Fitting a nanobody to a plant ACT-like domain

The surface this nanobody covers is made of two helical stretches and a neighboring loop, where hydrophobic side chains sit among glutamates, aspartates and lysines. It belongs to a plant bHLH transcription factor ACT-like domain-containing protein from Myrtoideae. Every structure and binding effect here is computed, and none is measured.

Target sequence: MANNTHRIRKKLANNTHRIRKRFALRRRKLQILQILANSKSVRKSSLVSDYLTNICKLKLKLEAIRREYSNLIAVKKRCLLLLENMREPKVKVQKIGDKFEVKVECERREDGLVSILEVLEEMGLDVLQATVSCDHFFSMEALVVAQDQALEASDVAQAILKAIEKQVGEDLVT

Starting nanobody: DVQLQASGGGSVQAGGSLRLSCVASQNVFTGGYAGWYRQVPGSQRERVALIVRDYELYAGSVEGRFTISRDNAKNSIYLQMNNLKPEDSAVYYCRAGRGGSYWGQGTQVTVSS

Structure prediction before any mutation:
Amino acid sequence: MANNTHRIRKKLANNTHRIRKRFALRRRKLQILQILANSKSVRKSSLVSDYLTNICKLKLKLEAIRREYSNLIAVKKRCLLLLENMREPKVKVQKIGDKFEVKVECERREDGLVSILEVLEEMGLDVLQATVSCDHFFSMEALVVAQDQALEASDVAQAILKAIEKQVGEDLVT
Amino acid sequence: DVQLQASGGGSVQAGGSLRLSCVASQNVFTGGYAGWYRQVPGSQRERVALIVRDYELYAGSVEGRFTISRDNAKNSIYLQMNNLKPEDSAVYYCRAGRGGSYWGQGTQVTVSS
């Protein structure tokens, strides 16, 4: 019986302290609200500090955006330079009797010659003569003979151009 | 002797579609070039589409409308012709260039305006 009475009193005292703390916190909040409502000097100083903090945050965000913008401009400029520096493929084919004179100029590539020779082989064109240069760009001049008389120079030129263009697309992906 | 059998021609209205087929008696579409040509009376035969390796070539007048394809298992090539125009009217010939020059007998395509 004595332990239960002591526990009940302790519980009541704790509840009284909790109620007092809540009332003191509410009174403190009301005092703070009254001070804010009646004091321009304190409110101005706190509000100015909040505005200065927000200004700093906005400046940091602006600096981050400016840095990102500069990075994107640099990437765009490099992409435009790569596109401008891409040598557009030039393929000229002229039929001379039963032979074709093939002239190719394009960007230098590791397997560019092999791709062109494979196209010529698939089209039944035998290479009689070829001159190849790989200095700054790929250049090829070849004389080929057709096994198939129905082939036109434009078909040969388009097939070679497609082979070159496919290789450019594959490099951009890898 | 290699024989190419072309089929699928016919009459359609402008804007219509046709699918041409060409079946070879032997495997002549693998490892060479193959394609479709067309001819109007009084004109030279012109290239419509070719397959060379994995490259497809089209005449400028049909690009975006026609599609060539190859099925090596069936010894066949096809020409899907969409959005047909009266100027597409011709006899269409299939061709194979492996081990020689082989032509189909032709199939008539007629497009009404």
């Amino acid at each position: 019986m004595a332990n239960n009475t002591h526990r009940i009193r302790k519980k009541l005292a704790n509840n009284t302290h909790r109620i007092r703390k809540r009332f003191a916190l509410r009174r403190r909040k009301l005092q703070i609200l009254q001070i804010l409502a009646n004091s321009k000097s304190v409110r101005k100083s706190s509000l100015v500090s909040d505005y200065l903090t927000n200004i700093c945050k906005l400046k940091l965000k602006l600096e981050a955006i400016r840095r990102e913008y500069s990075n994107l401009i640099a990437v765009k400029k490099r992409c435009l330079l790569l596109l401008e520096n891409m040598r557009e493929p030039k393929v000229k084919v002229q039929k001379i009797g039963d032979k074709f004179e093939v002239k190719v100029e394009c960007e230098r590539r590791e397997d560019g010659l092999v791709s062109i020779l494979e196209v010529l082989e698939e089209m039944g064109l035998d290479v009689l003569q070829a001159t190849v240069s790989c200095d700054h760009f790929f250049s090829m001049e070849a004389l080929v003979v057709a096994q198939d008389q129905a082939l036109e120079a434009s078909d040969v030129a388009q097939a070679i151009l497609k082979a070159i263009e496919k290789q450019v697309g594959e490099d951009l992906v890898t | 002797d290699v024989q190419l059998q072309a089929s699928g021609g016919g009459s359609v209205q402008a804007g219509g579609s046709l699918r041409l087929s060409c079946v070879a008696s032997q495997n002549v579409f693998t490892g060479g070039y193959a394609g479709w040509y067309r001819q109007v009376p009084g004109s030279q035969r012109e290239r419509v589409a070719l397959i060379v390796r994995d490259y497809e070539l089209y005449a400028g007048s049909v690009e975006g409308r026609f599609t060539i394809s190859r099925d090596n298992a069936k010894n066949s090539i096809y020409l899907q012709m969409n959005n047909l125009k009266p100027e597409d009217s011709a006899v269409y010939y299939c061709r194979a260039g492996r081990g020689g020059s082989y032509w189909g007998q032709g199939t008539q395509v007629t497009v009404s305006s």

Numbering runs sequentially along each chain, with no antibody scheme. The nanobody has 113 residues, so higher numbers belong to the target. Each round alters the working design, the best nanobody so far.

Round 1 puts asparagine in place of Gly32, a CDR1 residue that grazes target Glu122. Would that be a step backward?

Prediction: No, a step forward, and Asn32 stays. It hardly touches Glu122 itself, but the nanobody's Val52 now packs against that glutamate and framework Arg70 forms a salt bridge with it. The benefit looks indirect, perhaps because a less flexible residue steadies the loop.

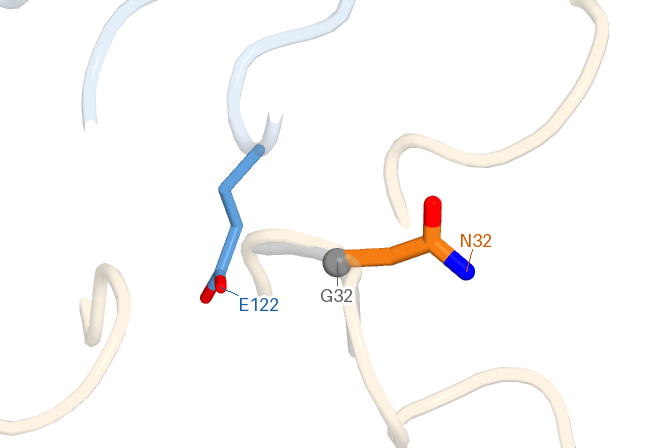
Asparagine in place of Gly32 near Glu122, with the old residue gray, the new one orange and the target blue. These views use one predicted model apiece and draw its polar contacts as dashes; only those that persist from model to model count as bonds in the text.

Round 2 puts lysine in place of Glu56 in CDR2 and isoleucine in place of Ser101 in CDR3. The originals only brush target Lys162 and Asp148, respectively. What does this do to binding?

Prediction: Essentially nothing, so neither is kept. Nanobody Tyr33 gains packing against Asp148, but both new residues remain peripheral, which may be why they matter little.

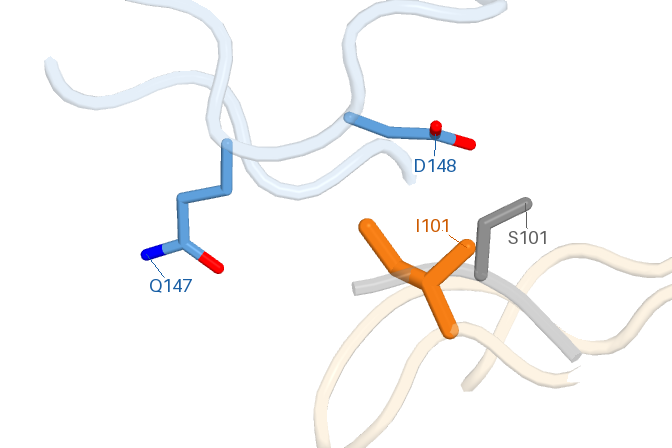
Isoleucine in place of Ser101, near target Gln147 and Asp148.

Round 3 puts glutamate in place of Asp54, which forms a salt bridge from CDR2 to target Lys166. Is binding better, worse or the same?

Prediction: Better, and Glu54 joins the working design. It keeps the bridge and also packs against Lys166, probably thanks to its extra methylene group.

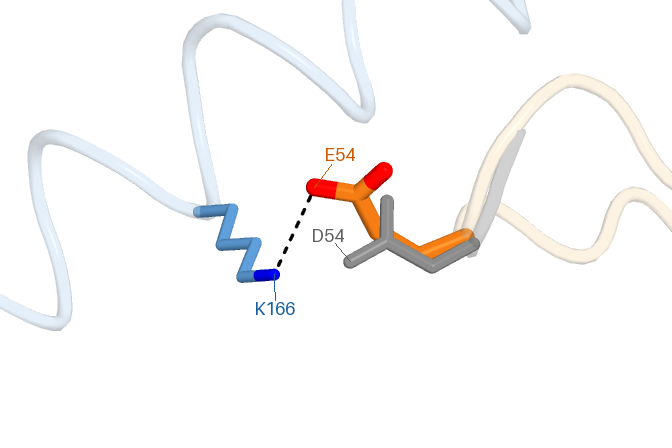
Glutamate in place of Asp54, beside target Lys166.

Round 4 puts leucine in place of Gly31 and arginine in place of Tyr33, both in CDR1. Gly31 skims target Glu122. Tyr33 lies against Glu122, Met123 and Leu151, and hydrogen-bonds to Asp148 and, backbone to backbone, to Glu122. Would this pair set the binder back?

Prediction: Yes, severely, and it is dropped. No reliable binding pose emerges. Losing an aromatic ring from a partly hydrophobic patch is a plausible cause, though Leu31 could contribute.

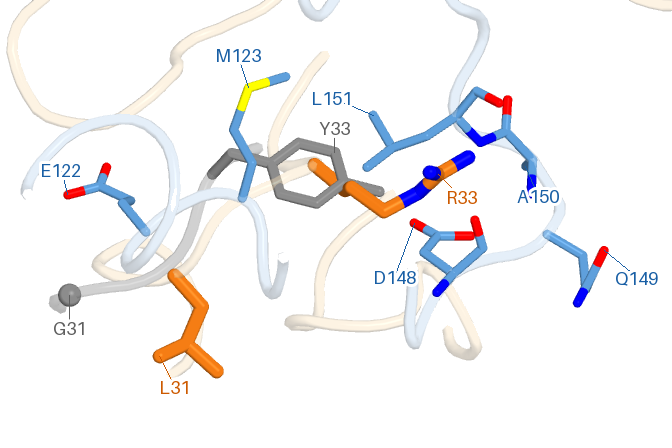
Arginine in place of Tyr33 and leucine in place of Gly31, overlaid on the earlier pose near target Glu122, Met123, Asp148 and Leu151.

Round 5 puts threonine in place of Leu57, a CDR2 residue resting on the target helix at Gln158, Ala159 and Lys162. The effect on binding?

Prediction: Greatly impaired, so Leu57 stays. Threonine still meets Gln158 and Ala159 but loses Lys162. Nanobody Arg47 gains packing on Asp155, apparently too little to offset a shorter, more polar side chain.

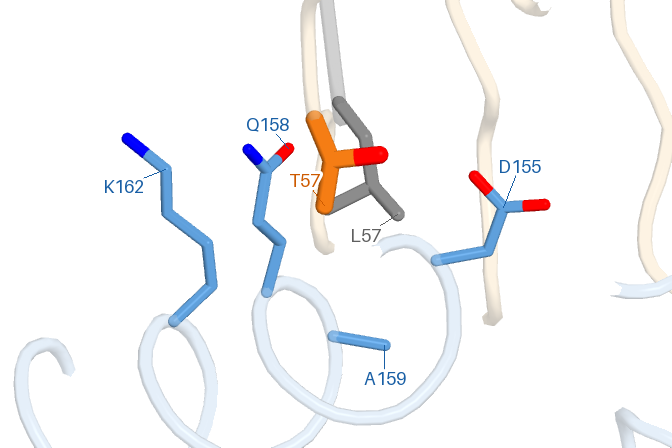
Threonine in place of Leu57, near target Asp155, Gln158, Ala159 and Lys162.

Round 6 tries lysine in place of Leu57, on that same helical patch. Is it better than the working design, worse or the same?

Prediction: Far worse, and it is discarded. Lysine trades the packing for a salt bridge to target Asp155, and the pose shifts. Some contacts form elsewhere, but the nanobody's Tyr33, Arg47 and Tyr55 lose their holds on Met123, Gln158 and Val119, respectively. Both replacements suggest that this patch prefers leucine's hydrophobic bulk.

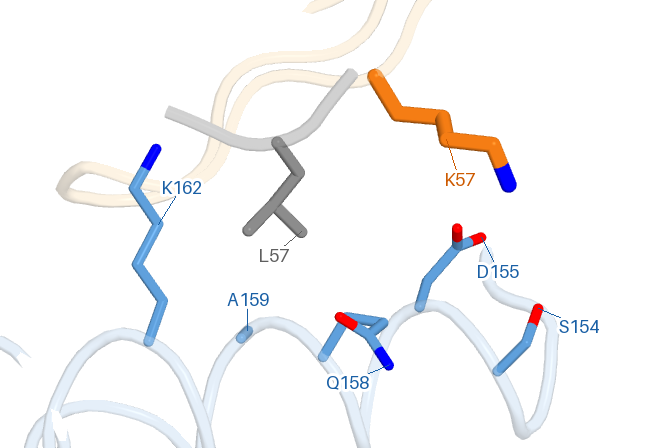
Lysine in place of Leu57, near target Asp155, Gln158, Ala159 and Lys162.

Round 7 restores glycine in place of Asn32, which makes only glancing contact with target Glu122. Would that be a step backward?

Prediction: Yes, binding worsens, so Asn32 remains. Glu122 loses the Val52 packing and Arg70 salt bridge gained in round 1, supporting an indirect role for asparagine.

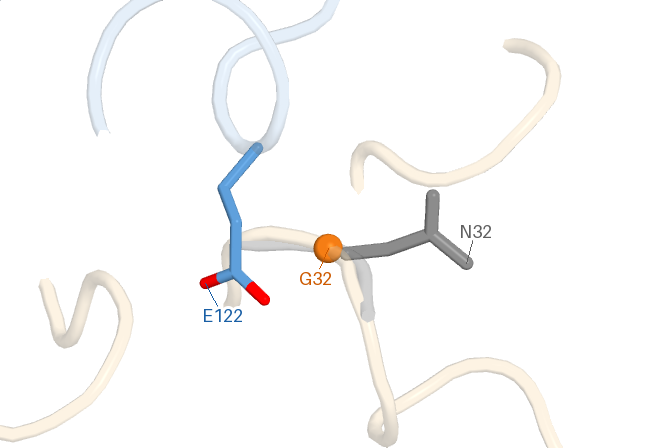
Glycine in place of Asn32, near target Glu122.

Round 8 puts glycine in place of Tyr55, a CDR2 residue nestled against target Val119, Lys162, Ala163 and Lys166. What happens to binding?

Prediction: It suffers badly, with no dependable pose, and Tyr55 stays. Glycine presumably leaves a gap where the ring spans both helical stretches.

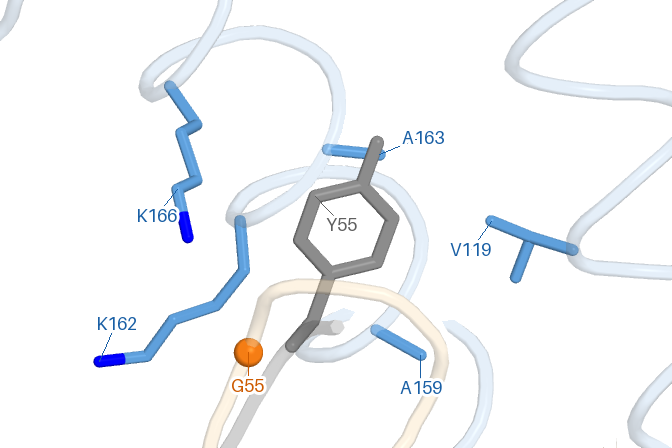
Glycine in place of Tyr55, near target Val119, Lys162, Ala163 and Lys166.

Round 9 puts valine in place of Leu50, which leans from CDR2 onto target Asp155. Better, worse or the same?

Prediction: Much worse, so Leu50 is retained. The variant cannot be placed with confidence. Valine is shorter and branches nearer the backbone, which might disturb the local fit, but there are no contacts to confirm this.

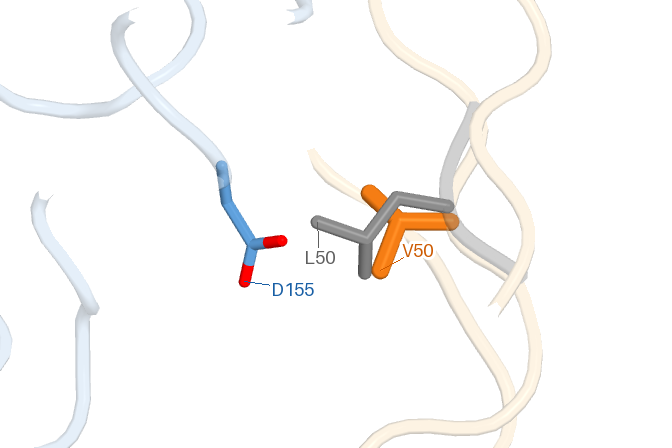
Valine in place of Leu50, beside target Asp155.

Round 10 puts glutamine in place of Val52 in CDR2 and phenylalanine in place of Arg95 in CDR3. Val52 presses against target Val119, Glu122 and Met123, while Arg95 makes a salt bridge with Asp148. Would the binder lose ground?

Prediction: Yes, a great deal, and neither is kept. No convincing pose appears. Adding a polar group to a hydrophobic contact and removing a charge pair could each hurt, and their effects cannot be separated here.

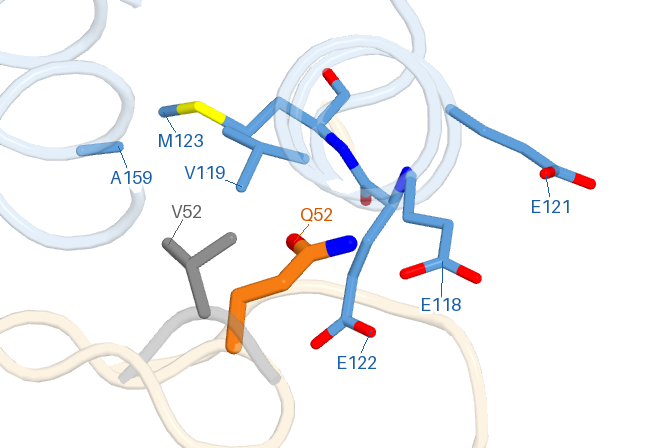
Glutamine in place of Val52, overlaid on the earlier pose near target Val119, Glu122 and Met123.

Round 11 puts arginine in place of Tyr55, the ring against target Val119, Lys162, Ala163 and Lys166. How does binding respond?

Prediction: It weakens sharply, and tyrosine stays. Arginine retains only Lys162. New contacts appear elsewhere, but the nanobody's Tyr33 and Arg47 lose their hydrogen bonds. A long, charged chain seems a poor substitute for a flat ring, especially beside lysines.

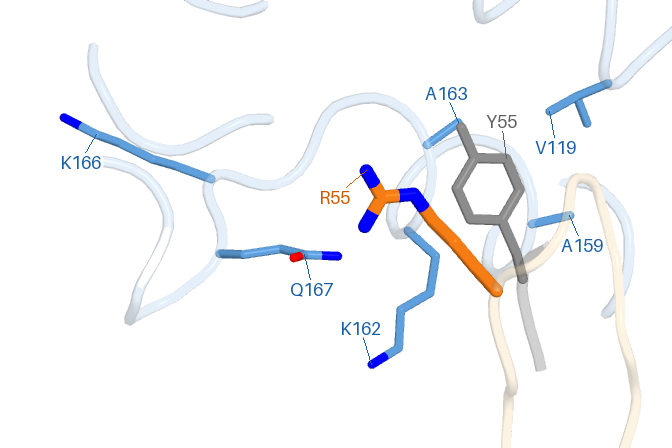
Arginine in place of Tyr55, near target Val119, Lys162, Ala163 and Lys166.

Round 12 puts phenylalanine in place of Tyr58, a CDR2 residue that scarcely reaches target Gln158. Is binding better, worse or unchanged?

Prediction: About the same, so the working design stands. Phenylalanine is equally peripheral, suggesting that the hydroxyl adds little.

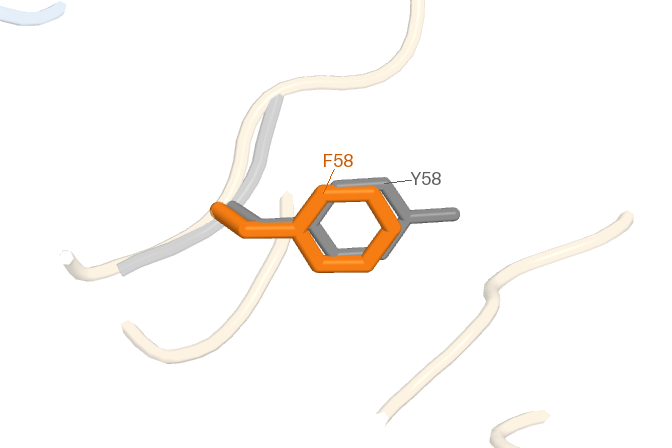
Phenylalanine in place of Tyr58, with no target residue close enough to draw.

Round 13 puts glycine in place of Leu50 and aspartate in place of Glu54. Leu50 touches target Asp155, while Glu54 packs and pairs its charge with Lys166. Would this be a step backward?

Prediction: Yes, binding worsens, and both are dropped. Gly50 has no stable target contact, and Asp54 only grazes Lys166. The nanobody's Tyr33 loses Leu151 and its Asp148 hydrogen bond, and Arg53 loses Val119. Both shortened residues may contribute. The setback is milder than with Val50, so size alone does not explain position 50.

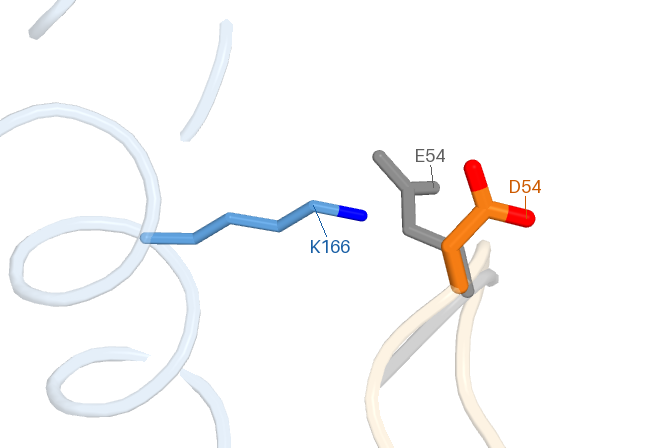
Aspartate in place of Glu54, beside target Lys166.

Round 14 puts lysine in place of Arg53 in CDR2 and phenylalanine in place of Gly97 in CDR3. Arg53 lies along target Glu118, Val119 and Glu122, with a salt bridge to Glu118 and a backbone hydrogen bond to Glu122. Gly97 just brushes Asp148. What does the pair do to binding?

Prediction: Improves it, and both are carried forward. Lys53 preserves arginine's contacts, while Phe97 packs against Gln147 and Asp148 in the target loop. That added surface is a likely explanation, but neither replacement is tested alone.

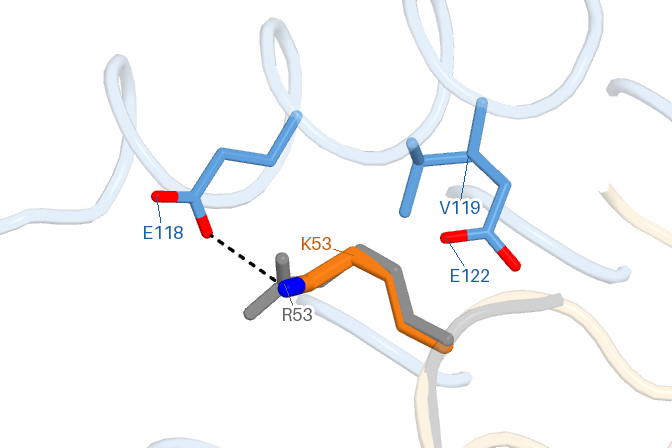
Lysine in place of Arg53, near target Glu118, Val119 and Glu122.

Round 15 puts aspartate in place of Glu54 and arginine in place of Tyr55. Glu54 now only skims target Lys166, while Tyr55 still covers Val119, Lys162, Ala163 and Lys166. Better, worse or the same?

Prediction: Far worse, with no trustworthy pose, and neither is kept. Rounds 3 and 11 suggest that both replacements contribute.

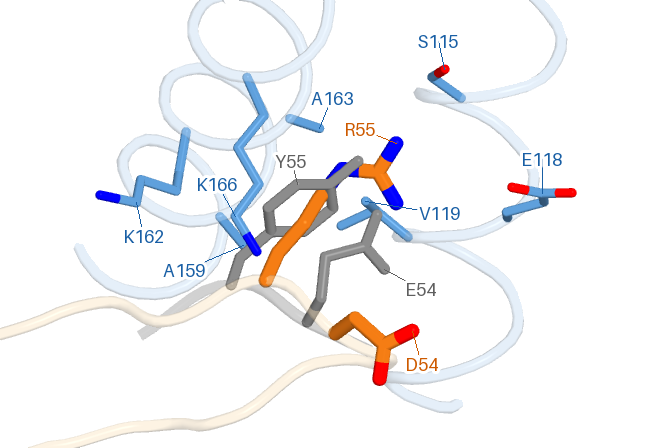
Arginine in place of Tyr55 and aspartate in place of Glu54, near target Val119, Lys162, Ala163 and Lys166.

The best design overall comes from round 14 and carries Asn32, Lys53, Glu54 and Phe97. It is predicted to bind far better than the starting nanobody, with moderate confidence in the modelled interface.

Final nanobody: DVQLQASGGGSVQAGGSLRLSCVASQNVFTGNYAGWYRQVPGSQRERVALIVKEYELYAGSVEGRFTISRDNAKNSIYLQMNNLKPEDSAVYYCRAFRGGSYWGQGTQVTVSS

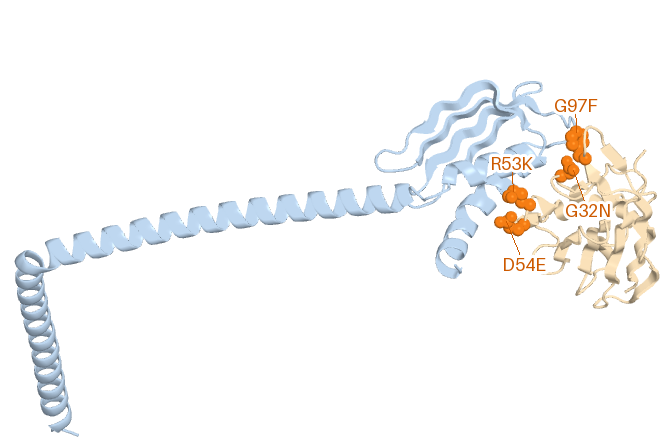
The final complex, with the target pale blue, the nanobody pale orange and side chains that differ from the start as orange spheres.

Against this target, the predictions favor an aromatic and hydrophobic center: nanobody Tyr55 between the helical stretches, Tyr33 and Val52 around target Met123, and Leu50 and Leu57 along the helix bearing Asp155. Around it, they favor positive side chains facing target acids, pairing Arg47 with Asp155, Lys53 with Glu118, Arg70 with Glu122 and Arg95 with Asp148. They also prefer asparagine to glycine at 32, glutamate to aspartate at 54, and Phe97 together with Lys53. The replacements tried at 56, 58 and 101 offer little. Those to avoid shrink Leu50, or swap Tyr55 or Leu57 for something smaller or positively charged, even when a new salt bridge results.